A nanobody against a phage glutaredoxin

The target, a GrxC glutaredoxin-family protein from an uncultured Caudovirales phage: MIEVYGKDGCNYCTLAQKLLDEKKISYDYIKLGVDITSEEFKEKFPGQKTVPVIVAHGMKVGGYTELVDYIEETSGGYGEQQL

The starting nanobody: QVQLQESGGGLVQAGGSLRLSCAASGGTSSIEGMAWFRQAPGKAREFAAGIIFKNDATDYEDSVKGRFTISRDNAKNTMYLQMNSLKPEDTAVYYCAANAEVYTDDDDGVGSRFYWGKGTQVTVSS

Folding the sequences together gives this model.
């Protein structure tokens, strides 16, 4: 279960969604000011100043760059070896 | 840098039990949560169970609910996975994972880092 916290006009929020769509990974998009207030977001992620925020299974992964790394680590399949 | 070391894997008959441990060391005060992922041969590394340190909230993949219990020692940054009623389909390499906050010197706020252990093999024979 992946959650993406983002807002309109956020280029990396769009890139995160495109990446997840391209990899066919399901996620919930949580829009600040629509699905969650700014106050609720600040309470949930103290000290967080940027979007997107990626959460996997309740654990903060980070932003777009960290999402790329997470997907690379978790996207293994046939022929995917650690070497 | 956070380092994660798994232990407790092995061979067990179906219906049996194992207890996995994951000890965290290095930068451990910044860890916000830990989880077990598992990777069966030829499959993606998939979430199995996780625990959030601030409130000990747990989450489980549906196929392990009621059979696996994640816990931690609040004094040691050590996480455990009690695996009961094991099935052959539970055969996998089990990886410990942790997320940690990373503070930057340029005051851009908090970042995040996701750390992985090297894995421990669990094999359930029928």
């Amino acid at each position: 279960m992946i959650e993406v916290y983002g807002k309109d006009g956020c280029n990396y929020c769009t890139l995160a969604q495109k990446l997840l769509d391209e990899k066919k990974i399901s996620y919930d998009y949580i829009k600040l000011g629509v699905d969650i207030t700014s106050e609720e977001f600040k309470e949930k992620f103290p000290g967080q100043k940027t979007v997107p925020v990626i959460v996997a299974h309740g654990m903060k992964v980070g932003g777009y760059t960290e999402l790329v790394d997470y997907i690379e680590e978790t996207s293994g399949g046939y022929g995917e070896q650690q070497l | 840098q956070v380092q994660l070391q798994e232990s407790g894997g092995g061979l067990v008959q179906a219906g049996g039990s194992l207890r996995l441990s994951c000890a965290a060391s290095g930068g451990t005060s910044s860890i916000e949560g830990m989880a077990w992922f598992r990777q069966a041969p030829g499959k993606a590394r998939e979430f199995a169970a996780g625990i959030i340190f601030k409130n000990d909230a747990t989450d489980y993949e549906d196929s392990v609910k009621g059979r696996f219990t994640i816990s931690r020692d609040n004094a040691k940054n050590t996480m455990y996975l009690q695996m009961n009623s094991l099935k052959p389909e539970d055969t996998a390499v089990y990886y410990c994972a942790a997320n940690a906050e990373v503070y930057t010197d340029d005051d851009d706020g908090v970042g995040s880092r996701f750390y992985w252990g090297k894995g421990t093999q669990v094999t359930v024979s029928s």

The site centred on the target's M59–G62 strand, flanked by the loop around G47 and the helix bearing Y70, E73 and T74. Binder residues A35, I52, N99 and F114 gathered around M59, while N99 and S112 hydrogen-bonded to the target's K60 backbone and V110 to that of G47. From the binder's framework, F37 and W116 leaned on Y70, F47 met H57, and R45 formed a salt bridge with E73.

Numbering runs sequentially along each chain rather than following an antibody scheme. All structures and binding effects here were computed, with none measured in a laboratory. Every change was made in the binder, starting from the current lead, the best design up to that point.

1. The G33Y, G111R variant was predicted to bind far less avidly than the starting design. G33 in CDR1 had grazed the target's M59, and G111 in CDR3 its K60. No reliable pose emerged with the large replacements. Crowding was a plausible cause, though neither change could be singled out.

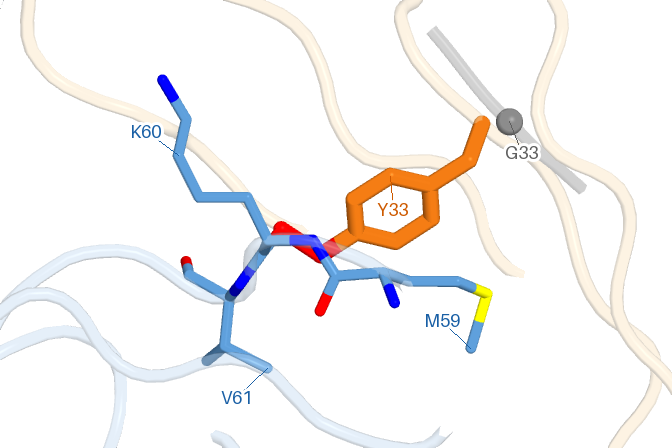
G33Y beside target M59, K60 and V61, with the old side chain gray, the new one orange and target residues blue. Throughout, dashed lines are the polar contacts of just the one model drawn; some don't hold up in repeat predictions, and the text doesn't count them.

2. When D108G was introduced, the modelled complex was about as tight as before. This CDR3 aspartate had only brushed the target's K49, and glycine brushed G47 and K49. Its charge apparently added little, and the starting design remained the current lead.

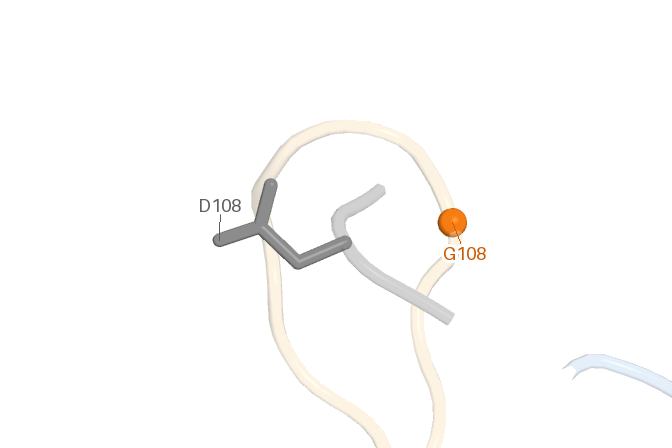
D108G, with the old binder laid onto the new pose and no target residue close enough to draw.

3. R113Q, compared with the current lead, produced looser predicted binding. The CDR3 arginine had lightly touched the target's V61, whereas the shorter, neutral glutamine made no lasting contact. So small a loss hardly explained the result, and the arginine was retained.

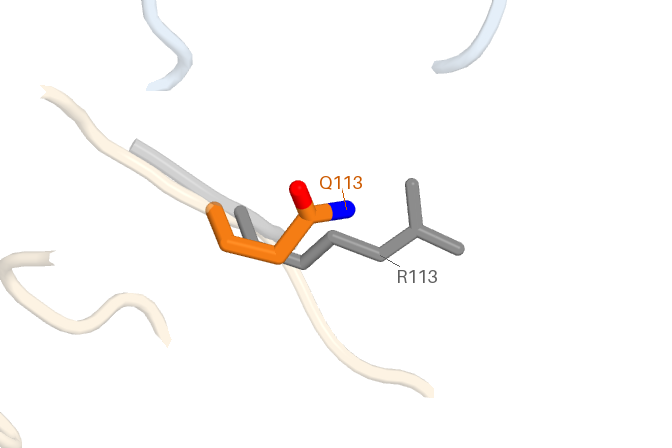
R113Q, with no target residue close enough to draw.

4. K54G with D108S came out worse than the current lead in the prediction. Position 54 in CDR2 stayed clear of the target either way, and S108 skimmed G47 and K49 much as glycine had. The contacts offered no explanation, and both changes were dropped.

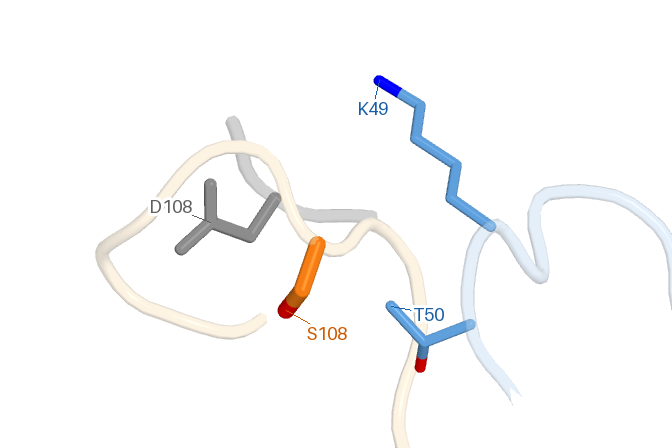
D108S near target K49 and T50.

5. E32N seemed to hurt predicted binding. The CDR1 glutamate had just reached the target's K60, and asparagine did not. Elsewhere, binder A35 lost its packing on M59 and V110 its backbone hydrogen bond to G47. The negative charge near that lysine may have helped seat the nanobody, so E32 stayed.

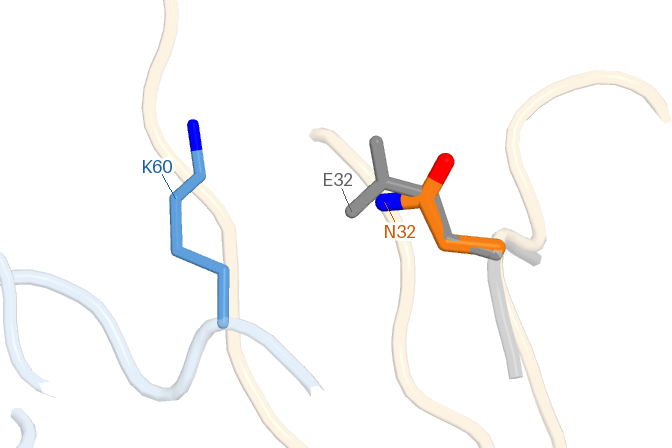
E32N near target K60.

6. Affinity following T58I and S112A was computed to be higher. Position 58 in CDR2 had no steady contact before or after. In CDR3, A112 gave up the serine's hydrogen bond to the target's K60 backbone but still packed against that residue, and binder F37 gained contact with H57. A small nonpolar group may have suited this spot, although the changes were not separated here. This variant became the current lead.

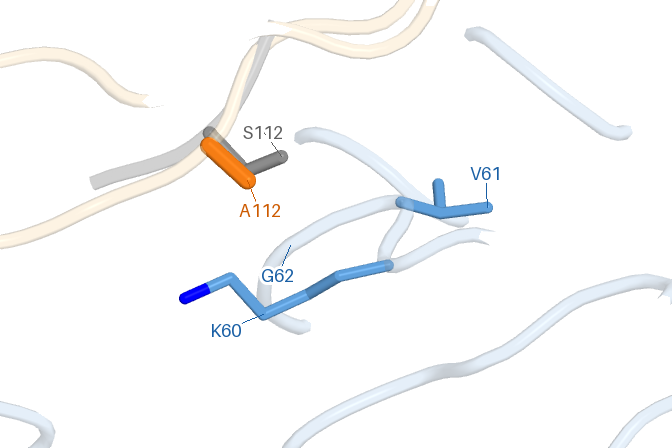
S112A beside target K60, V61 and G62.

7. The variant carrying T104N, D105P, D108G and F114M, all in CDR3, was expected to bind more avidly than the current lead. Positions 104 and 105 remained off the target, and G108 kept only a faint touch on K49. Flexible, hydrophobic M114 preserved the phenylalanine's packing on M59 and V61, but not on Y70. Binder I52 regained M59, while F37 lost H57. Proline might have stiffened the loop, but no single change could claim the gain. All four were carried forward.

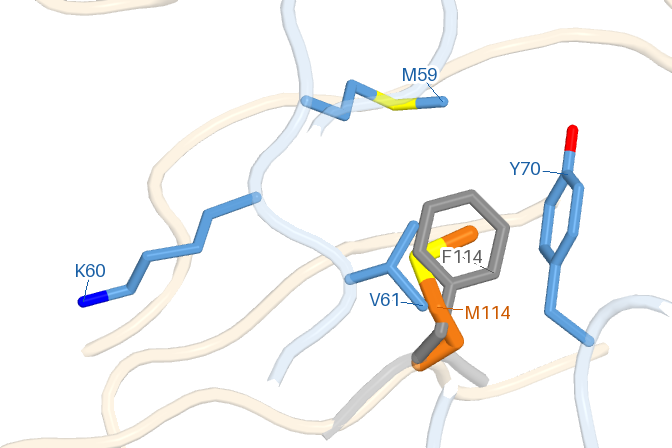
F114M among target M59, K60, V61 and Y70.

8. When G33T, N99Y, V110S and M114L were introduced, the predicted complex was much weaker, with no dependable pose. G33, N99 and M114 had all bordered the target's M59, N99 had bonded to the K60 backbone, and V110 had held G47. Added bulk or lost packing could each have contributed, and the set was discarded.

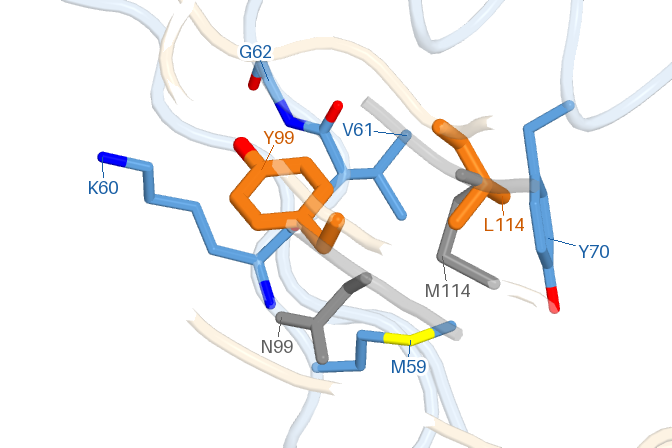
N99Y and M114L with target M59, K60, V61, G62 and Y70.

9. N99D, G109Y, G111K and R113I together produced far looser modelled binding than the current lead, and the binder's placement was uncertain. Aspartate lacked the hydrogen-bond-donating amide of N99, which had engaged the target's K60. Large side chains replaced glycines that had skirted the G47–K49 loop, and R113, beside V61, lost its charge. Any of these might have mattered, and none was kept.

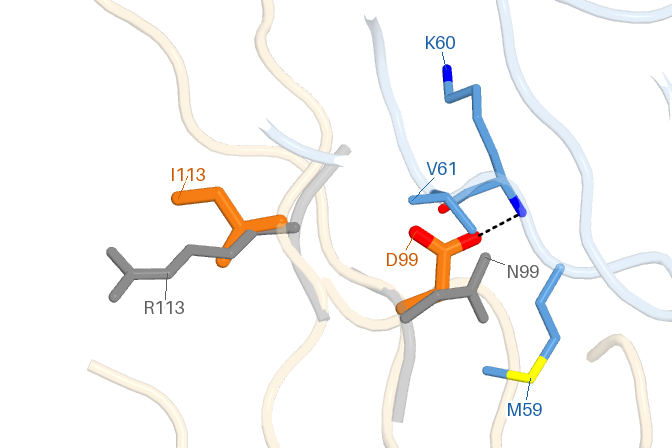
N99D and R113I near target M59, K60 and V61.

10. E32W, N99T, G111Y and M114E fared far worse than the current lead in the prediction, yielding no trustworthy pose. Aromatic rings replaced E32 and G111, both near the target's K60, and N99 lost its amide. Glutamate also put a charge where M114 had covered M59 and V61, probably a poor match for that greasy patch. The whole set was left behind.

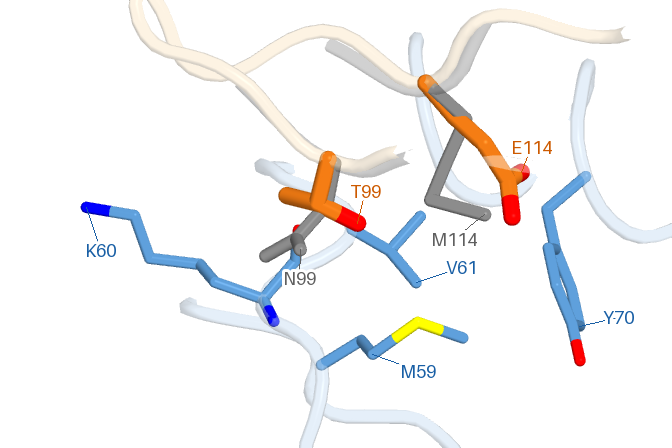
M114E and N99T, laid onto the earlier design's pose, with target M59, K60, V61 and Y70.

11. G33E appeared to hurt predicted binding badly. Glycine had only grazed the target's M59, yet glutamate alone left the model without a credible pose. Since the tyrosine and threonine variants had done likewise, the position probably lacked room for a larger residue or needed glycine's backbone freedom. G33 stayed.

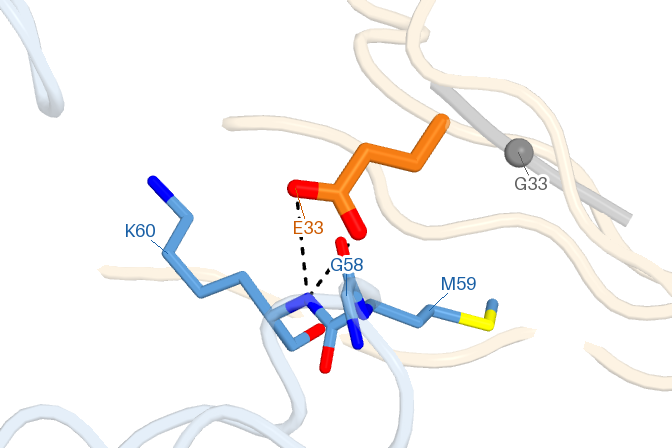
G33E beside target G58, M59 and K60.

12. Computed affinity following G111P turned out far lower. Glycine's light contacts with the target's Q48 and K60 vanished, as did the backbone hydrogen bond from neighbouring V110 to G47. A new salt bridge from binder E101 to K60 did not compensate. Together with the earlier replacements here, this suggested that the loop needed a small, flexible residue, and glycine was retained.

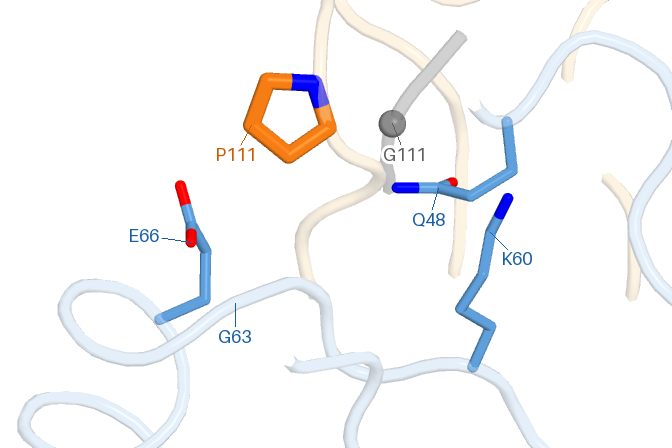
G111P with target Q48, K60, G63 and E66.

13. The E32R, D107F variant was predicted to bind far less avidly than the current lead, and no convincing pose was found. E32R reversed a charge near the target's K60, while D107F replaced an acidic CDR3 residue that had made a backbone hydrogen bond to K49. Both plausibly removed attraction to a lysine, and neither was kept.

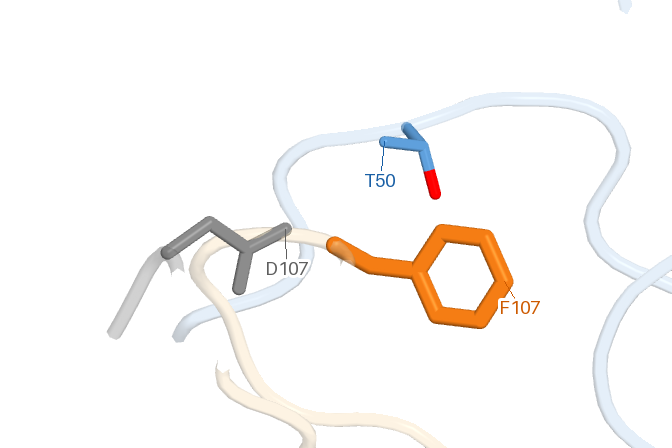
D107F, laid onto the earlier design's pose, near target T50.

14. When A112S was introduced, the modelled complex was much weaker. Alanine had nestled against the target's K60, and restoring serine left no reliable pose. This isolated a preference for alanine, which stayed. Serine had been accommodated in the starting design, however, so the penalty apparently depended on the other changes made since.

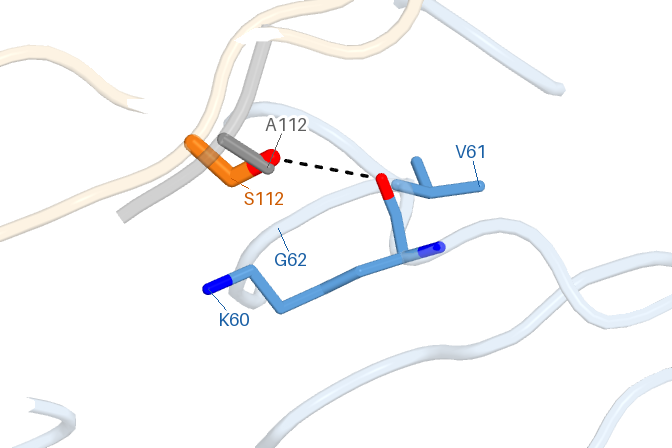
A112S beside target K60, V61 and G62.

15. E101A, compared with the current lead, produced tighter predicted binding. Neither residue at this CDR3 position touched the target steadily, but binder V110 gained a backbone hydrogen bond to K60. The benefit was presumably indirect, with removal of the glutamate letting the loop settle against the target. This variant became the current lead.

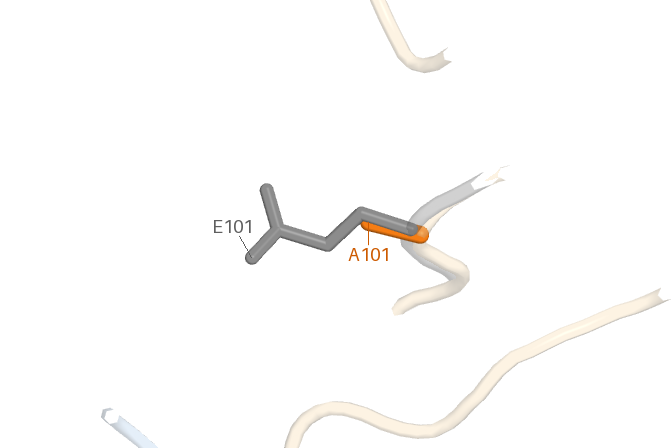
E101A, with no target residue close enough to draw.

16. D107L, G108Q, G111H and A112D were computed to be far worse than the current lead. L107 and Q108 merely skimmed the target's K49, and H111 brushed Q48 and T50 instead of Q48 and K60. D112 added a salt bridge to K60 and binder A44 reached S75, but V110 lost its hydrogen bond to K60. The new ion pair apparently could not offset a disturbed loop, and the set was dropped.

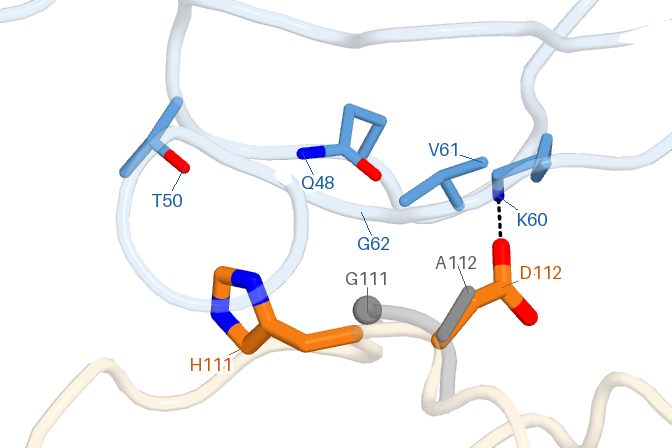
A112D and G111H with target Q48, T50, K60, V61 and G62.

17. A35L, I52M, N99I and G109L seemed to hurt predicted binding severely, leaving the pose unresolved. A35, I52 and N99 had surrounded the target's M59, and G109 had lain lightly against G47 and K49. The replacements may have overfilled the space around M59, and isoleucine had no polar side chain to offer K60. None was adopted.

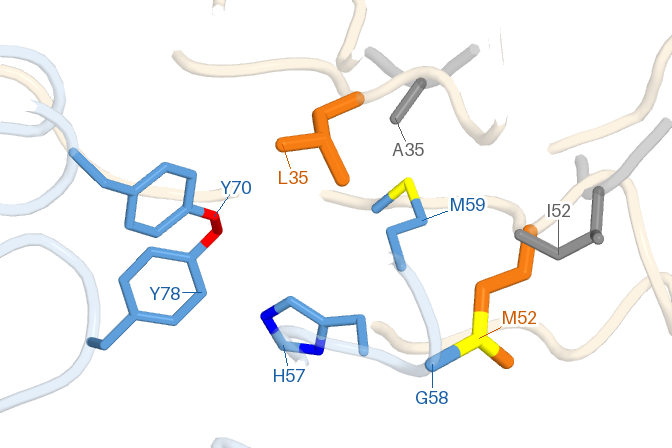
I52M and A35L with target H57, G58, M59, Y70 and Y78.

The best design overall was variant 15, which carried T58I, E101A, T104N, D105P, D108G, S112A and F114M. It was predicted to bind far better than the start, with a confidently modelled interface.

Its sequence: QVQLQESGGGLVQAGGSLRLSCAASGGTSSIEGMAWFRQAPGKAREFAAGIIFKNDAIDYEDSVKGRFTISRDNAKNTMYLQMNSLKPEDTAVYYCAANAAVYNPDDGGVGARMYWGKGTQVTVSS

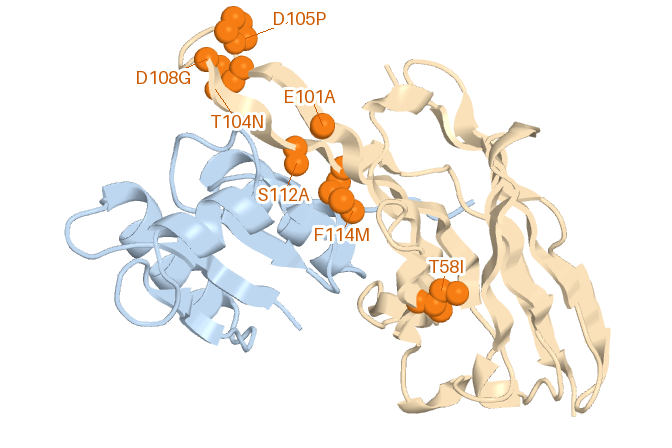
The final complex, with the target pale blue, the binder pale orange and side chains that differ from the start shown as orange spheres.

For this target, the predictions favored a snug, mostly nonpolar cradle for M59, built from binder A35, I52, N99 and M114, with M114 also covering V61 and, in the final model, Y70. They favored aromatic framework residues F37, F47 and W116 across target H57, Y70 and T74, and positively charged R45 opposite E73. Along target K60 and G47, they favored the amide of binder N99, the backbone hydrogen bonds of V110, and a small nonpolar residue at 112.

The predictions also favored keeping binder G33, G111, E32 and R113 despite their faint contacts, and preferred alanine to glutamate at 101. They argued against added bulk at either glycine and against seeking salt bridges to K60 at the expense of the loop's backbone bonds. Replacing N99 also looked risky, although it was only ever changed alongside other residues.